A binder at this site on the Wzt C-terminal domain-containing protein from Bacillales faces a mixed chemical problem. Greasy isoleucines and leucines lie among acidic and other polar groups, spread over strands, loops and helical surface. A partner must cover the hydrocarbon without stranding polar groups that would otherwise be satisfied by water.

The target sequence is MINSITICENITKEFKSINEKKIFTPKDAHVCALIELSKIEEDTYINIEWTIDDSKQEIIGIYQLPLIGKEDNSRFAVAGLDIQLLLSENIIYKTSQIKVTVYLDSNIEYKISNDFIVKPYIAYKGNKIKSINLHTSSKEWEI

The starting binder, a 113-residue nanobody, is QVQLVESGGGLVQPGRSLRLSCAASGYTFRIFLMAWYRQAPGKQRELVASISIDGSTNYADSVKGRFTISRDNGKNTVYLQMNSLKPEDTAVYYCNVGASSYWGQGTQVTVSS

The predicted pose of the binder on its target:
């Protein structure tokens, strides 16, 4: 079963989250999801889907991995979402809530989700902020 | 909801050409790798061609030089141009969003004299 999804900046080789947070900006390269699993006793697939959590519910990331069944196991899955790609392709152009949904093919009715915010700009005390509309433009701005 | 709809299959003579299309919806098409797979009767499904978001392509050895994968991000469509068709190319052809559970229903290609 799927026990939890932790949203963070990075994950160690030992499957520990680094800097859990709910808000991501153009300073972030990616979002990490650390997924805790237990009692995967039959062979199945894990599915990880990232959506913009608005009226369209558009899928912006999909990942599927095989899981080999084992008795009395605990394990982790790791997934990432490329923030720089989403910004450079203008897929995220305003502050957006993103939902990550995880489910197993062996039990598609049991889905676990978590969410976070992506801001397509770097907010600060306000006087020199420019919106980031294109990948190249974001590199040239004075903050 | 992700939907993939293949079309363009049919019965053709050896040496002829077909163009397959896959119309996609329910996801941000332009940022996903897209792939064509095929499955002949009694055989496992195999990768035929893939196209990444930057337009880079990859082909199975059995189709290199004969098949061309392409995409139109404005139309959310991926194509497979199949030239110099052989009886060995007979299969159901499937469109896939790369590394996912989302598949089309398939289109039959039959190459027979």
């Amino acid at each position: 079963m799927i026990n939890s999804i932790t949203i963070c900046e990075n994950i160690t080789k030992e499957f520990k989250s680094i800097n859990e947070k709910k808000i991501f900006t153009p300073k972030d390269a990616h979002v990490c999801a650390l997924i805790e699993l237990s009692k995967i006793e039959e062979d199945t697939y894990i599915n990880i889907e990232w959506t913009i959590d608005d009226s369209k519910q558009e899928i912006i990331g999909i990942y599927q991995l095989p899981l080999i069944g084992k008795e009395d196991n605990s394990r982790f899955a790791v997934a990432g979402l490329d923030i720089q790609l989403l910004l450079s392709e203008n897929i995220i152009y305003k502050t957006s809530q993103i939902k990550v949904t995880v489910y197993l093919d062996s039990n598609i009715e049991y889905k676990i989700s978590n969410d976070f915010i992506v801001k397509p700009y770097i907010a600060y005390k306000g006087n020199k902020i420019k919106s980031i509309n294109l990948h190249t433009s974001s590199k040239e701005w004075e903050i | 909801q992700v939907q993939l709809v293949e079309s363009g299959g049919g019965l053709v003579q050896p040496g002829r050409s077909l163009r397959l299309s896959c119309a996609a919806s329910g996801y941000t098409f332009r940022i996903f790798l897209m792939a064509w797979y095929r499955q002949a009767p009694g055989k496992q499904r195999e990768l035929v061609a893939s196209i990444s978001i930057d337009g880079s392509t990859n082909y199975a050895d059995s189709v290199k030089g004969r098949f061309t994968i392409s995409r139109d991000n404005g139309k959310n469509t991926v194509y497979l141009q199949m030239n110099s068709l052989k009886p060995e190319d007979t299969a159901v052809y499937y469109c896939n969003v790369g590394a996912s559970s989302y598949w089309g229903q398939g289109t039959q290609v039959t190459v027979s004299s």

Residues are numbered sequentially along each chain, not by an antibody scheme, and all mutations are in the binder. Every structure and binding effect described here is inferred by computation, not observed in an experiment.

## Trial 1: I31F, S100N, Y102F

With I31F, S100N and Y102F, the starting design is predicted to bind worse. In its CDR1, I31 nestles against the target's I60, L85 and I91. In CDR3, S100 and Y102 touch the target's I62, and Y102 hydrogen-bonds to the target's E49. Phenylalanine may crowd the first site, and it lacks the hydroxyl for the E49 bond. The variant has no reliable modelled placement, so these remain conjectures. The starting design is kept.

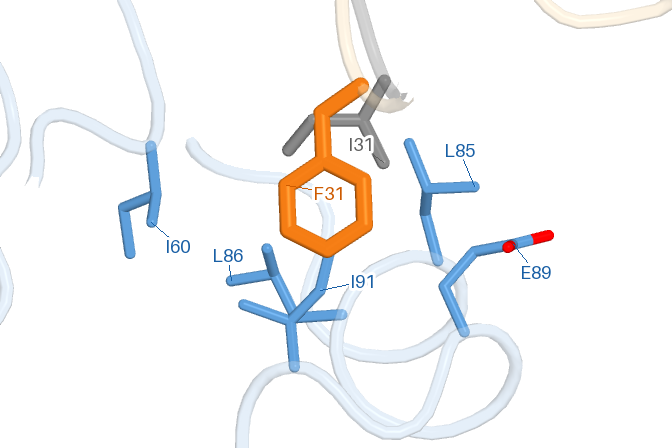
I31F overlaid on the earlier pose, with the old side chain gray, the new one orange and target residues I60, L85, E89 and I91 blue. In every panel, a dashed line is a polar contact in that particular model; the description keeps to bonds found in a majority of the models.

## Trial 2: Y27L, T28V, Y102K

Y27L, T28V and Y102K together raise predicted affinity. L27 lies against the target's I59, as the tyrosine did. V28 gives up threonine's hydrogen bonds to the target's E58 and I59 backbone, but keeps the backbone-to-backbone bond with I59, still touches E58 and I91, and adds I60. K102 replaces a hydrogen bond to the target's E49 with a salt bridge while staying against I62.

Greasier packing and complementary charge plausibly outweigh the losses, which include binder I53's contact with the target's L85, though no single mutation can be credited. All three are carried forward.

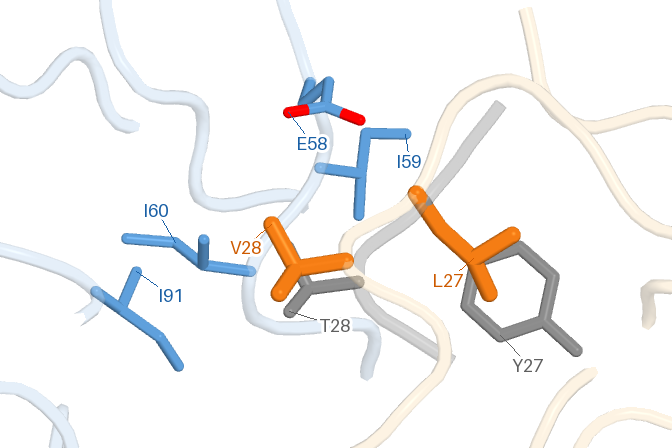
T28V and Y27L beside the target's E58, I59, I60 and I91.

## Trial 3: L27F, R30E

The pair L27F and R30E is expected to hurt greatly. In the best design so far, binder R30 forms a salt bridge with the target's E89 and hydrogen-bonds to its backbone. Glutamate would turn that attraction into repulsion, a likely cause, although the ring at 27 beside the target's I59 could contribute. No dependable complex emerges, and both mutations are dropped.

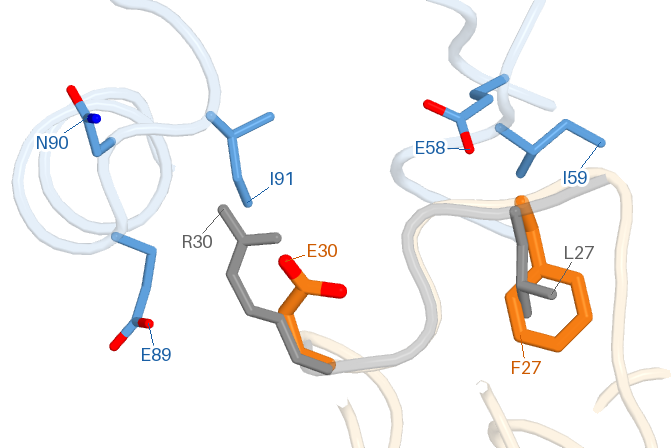
R30E and L27F overlaid on the earlier pose, near the target's E58, I59, E89 and I91.

## Trial 4: L27H, I31L, F32L

Predicted affinity falls sharply with L27H, I31L and F32L. Beforehand, binder L27 touches the target's I59, I31 meets I60 and I91, and F32 spreads along I59 through I62. Histidine is more polar than leucine, leucine branches differently from isoleucine, and replacing F32 removes a broad aromatic face. With the variant's position uncertain, these effects cannot be separated. None of the mutations is kept.

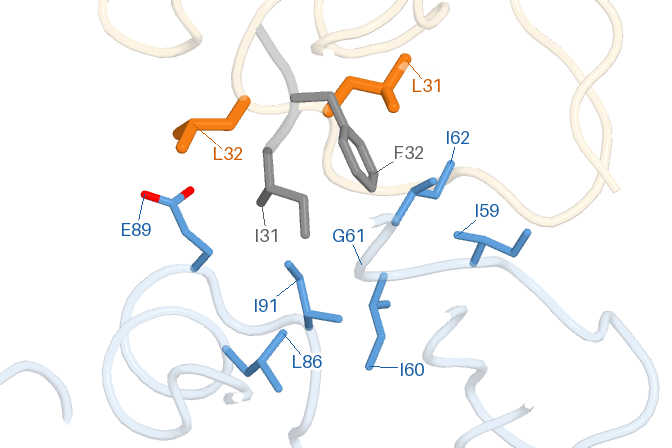
F32L and I31L overlaid on the earlier pose, with the target's I59 through I62 and I91.

## Trial 5: F32L, G98S

Combining F32L with G98S gives a design predicted to bind far better. L32 only grazes the target's I59, I60 and G61, and loses phenylalanine's contact with I62. Meanwhile S98 reaches the target's I62, where glycine made no lasting contact. Binder V97 also settles against I62, and I53 in CDR2 regains the target's L85.

A smaller residue at 32 may let CDR3 sit closer, and serine may stiffen that loop, but neither is tested alone. Leucine at 32 is evidently acceptable in this company, so it need not have caused the loss in trial 4. Both mutations join the best design so far.

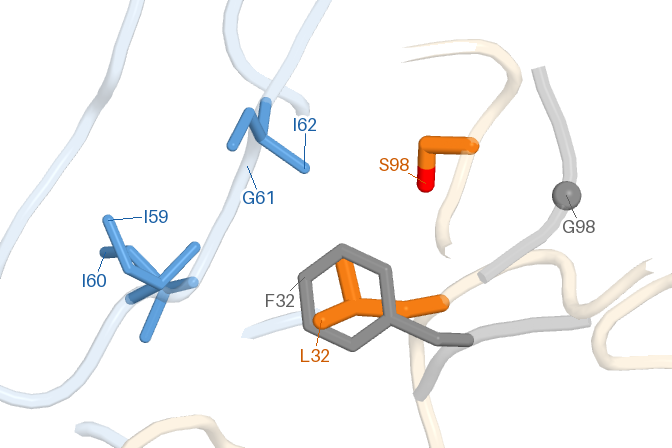
F32L and G98S alongside the target's I59, I60, G61 and I62.

## Trial 6: G26E, L27I, V97I

G26E, L27I and V97I make predicted binding much worse. Binder G26 shares a backbone hydrogen bond with the target's I59, L27 rests on that same residue, and V97 touches the target's I62. Glutamate could restrict the backbone at 26 and bring negative charge near the target's E58, while the isoleucines alter existing hydrophobic fits. There is no trustworthy pose to test these ideas against, and the set is discarded.

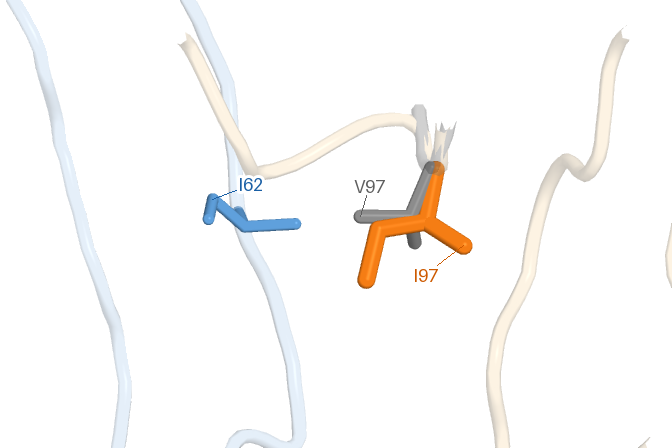
V97I overlaid on the earlier pose, next to the target's I62.

## Trial 7: L27Y, I31R, S100G

A large drop in predicted affinity follows L27Y, I31R and S100G. Binder I31 now contacts the target's I60, L85, E89 and I91. Arginine might reach E89, but would also push charge into a mostly greasy patch. Glycine removes the side chain that touches the target's I62, and tyrosine returns a ring beside I59. The binder's placement becomes uncertain, leaving the cause open, and the best design so far stands.

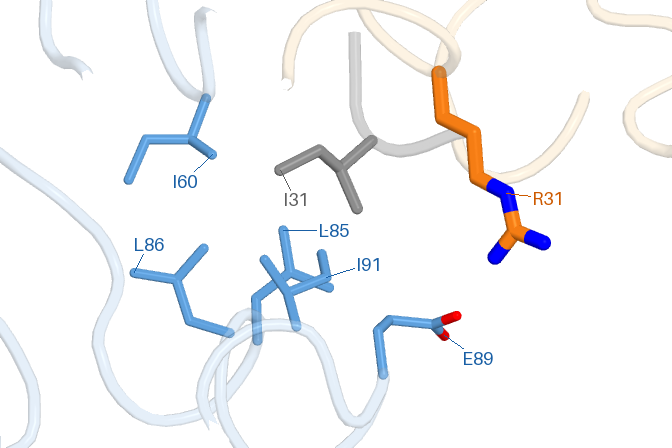
I31R overlaid on the earlier pose, among the target's I60, L85, E89 and I91.

## Trial 8: L27K, I53L, A99K

Introducing L27K, I53L and A99K is expected to hurt badly. Binder L27 and I53 make hydrophobic contacts with the target's I59 and L85, respectively, while A99 just brushes Q64. Although the site carries acids, neither lysine replaces a residue that contacts one, so the charges may lack partners. Leucine at 53 could also disturb the fit. No convincing complex is modelled, and all three are set aside.

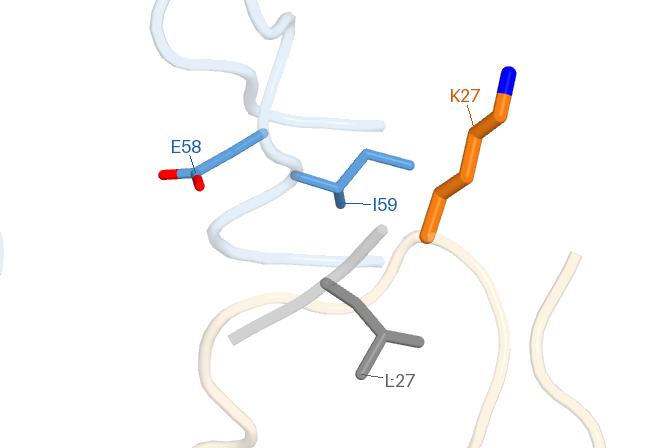
L27K near the target's E58 and I59.

## Trial 9: L27R, S101V

The variant carrying L27R and S101V is predicted to bind far worse. Binder S101 hydrogen-bonds to the target's N47 and Y103, which valine's side chain cannot do. Arginine also puts a long, charged group where leucine covers the target's I59. Either mismatch could matter, as the variant's contacts cannot be reliably assigned. Neither mutation is retained.

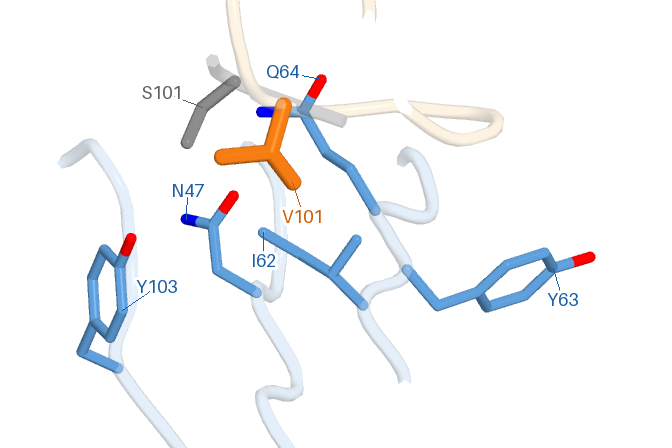
S101V overlaid on the earlier pose, with the target's N47, I62, Q64 and Y103.

## Trial 10: G26P, A99P

With G26P and A99P, predicted affinity falls steeply. Proline constrains the backbone and has no amide hydrogen to donate. At 26 it may distort the segment that hydrogen-bonds to the target's I59. At 99, where alanine only skims the target's Q64, it may bend CDR3 and displace neighbouring contacts. The modelling settles on no clear pose, and the prolines are not adopted.

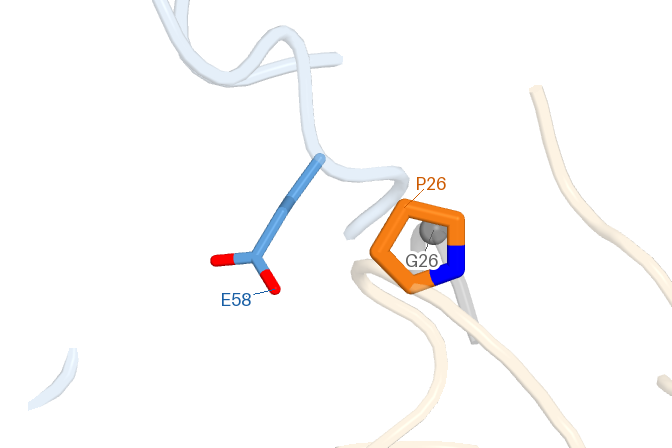
G26P overlaid on the earlier pose, beside the target's E58.

## Trial 11: L32A, S98Y, K102N

L32A, S98Y and K102N are together expected to hurt severely. Asparagine cannot reproduce binder K102's salt bridge with the target's E49. Tyrosine demands much more room than S98 against the target's I62, and alanine would probably lose L32's light touch on I59 through G61. Without a credible pose the loss cannot be apportioned, and the best design so far is unchanged.

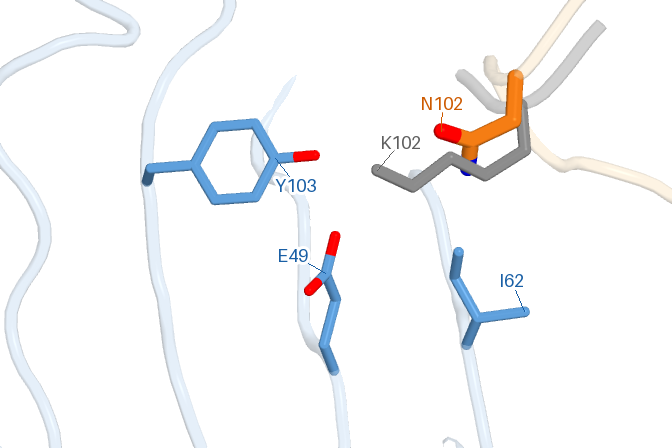
K102N with the target's E49, I62 and Y103.

## Trial 12: L27Y, L32V

Predicted binding is much worse with L27Y and L32V, and the binder has no well-defined placement. The earlier contacts explain little: tyrosine at 27 touched the target's I59 in the starting design, and L32 hardly meets the target. Perhaps valine reshapes CDR1, or tyrosine no longer suits the altered loop. Both leucines stay.

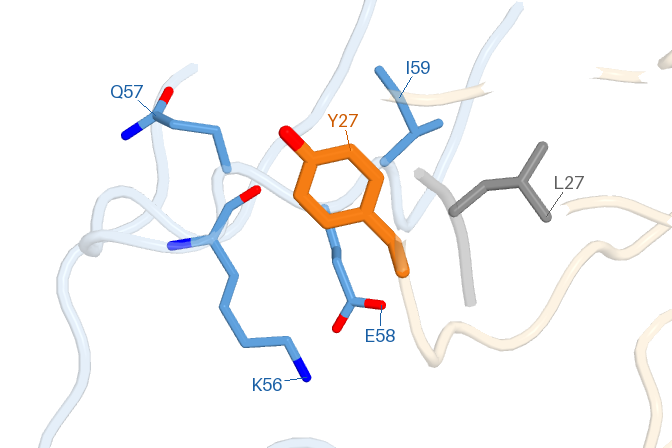
L27Y overlaid on the earlier pose, near the target's Q57, E58 and I59.

## Trial 13: S101Q, K102V

S101Q with K102V lowers predicted affinity. Q101 touches the target's N47 but loses serine's hydrogen bonds to N47 and Y103. V102 forfeits the salt bridge with the target's E49 and scarcely reaches I62. Glutamine may be too long to align its polar end, while valine lacks both lysine's charge and its reach. The pair is dropped.

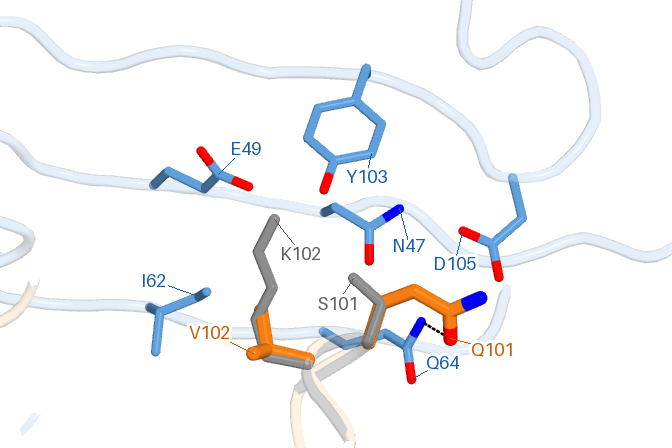
S101Q and K102V facing the target's N47, E49, I62 and Y103.

## Trial 14: A99S, S101N

The mutations A99S and S101N are expected to help. S99 brushes the target's Q64 as lightly as alanine did. N101 preserves the hydrogen bonds to the target's N47 and Y103 and adds packing against N47. Shorter than glutamine, asparagine seems to fill the space while keeping its amide well placed. The contacts point to position 101, though a contribution from S99 cannot be excluded. Both are carried forward.

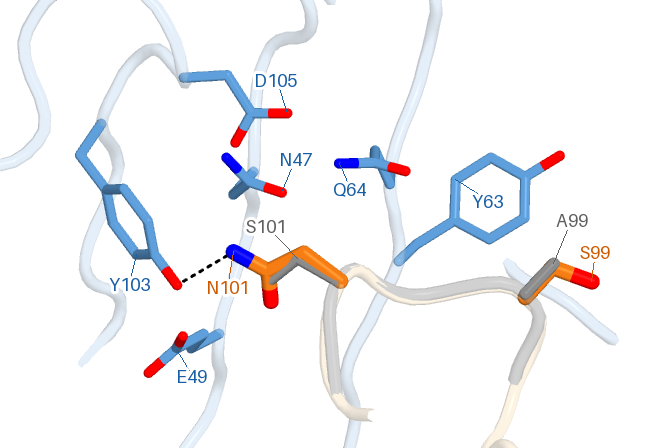
S101N and A99S with the target's N47, Q64 and Y103.

## Trial 15: V28F, I31W

V28F plus I31W is predicted to bind far worse. Binder V28 and I31 both lean on the target's I60 and I91, with V28 also touching E58 and I31 reaching L85 and E89. Large rings may overfill this shared space and strain V28's backbone bond to the target's I59. That remains an inference, since no reliable pose is found. Neither mutation is kept.

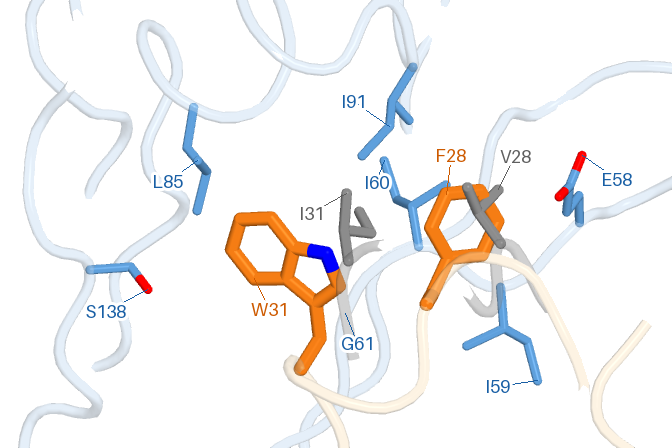
V28F and I31W overlaid on the earlier pose, around the target's E58, I59, I60, L85 and I91.

## What the target asks of a binder

The best design overall comes from trial 14 and carries Y27L, T28V, F32L, G98S, A99S, S101N and Y102K. It is predicted to bind far better than the starting design, with a confidently modelled interface.

Its sequence is QVQLVESGGGLVQPGRSLRLSCAASGLVFRILLMAWYRQAPGKQRELVASISIDGSTNYADSVKGRFTISRDNGKNTVYLQMNSLKPEDTAVYYCNVSSSNKWGQGTQVTVSS

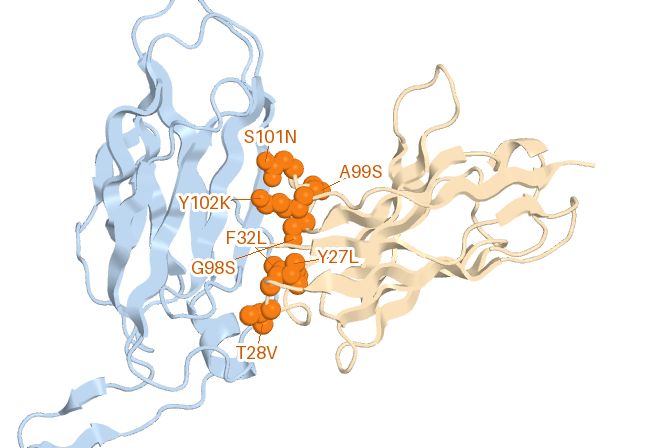
The final complex, with the target pale blue, the binder pale orange and side chains that differ from the start as orange spheres.

The predictions favor moderately sized aliphatic side chains over the target's hydrophobic surface. Binder L27 and framework V2 cover I59, V28 and I31 share I60 and I91, and I31 and I53 meet L85. The backbones of binder G26 and V28 hydrogen-bond to the target's I59. Leucine at 32, paired with serine at 98, accompanies a fit in which the compact V97, S98 and S100 gather around the target's I62.

Polar groups are favored where they have specific partners: binder R30 with the target's E89, K102 with E49, and N101 with N47 and Y103.

The predictions discourage designs with bulky rings at binder positions 28, 31 or 98, charge at 27 or 31, replacements for G26, prolines in these loop segments, or loss of the polar pairings. Because mutations are always tested in groups, these cautions apply more firmly to the combinations than to any one residue.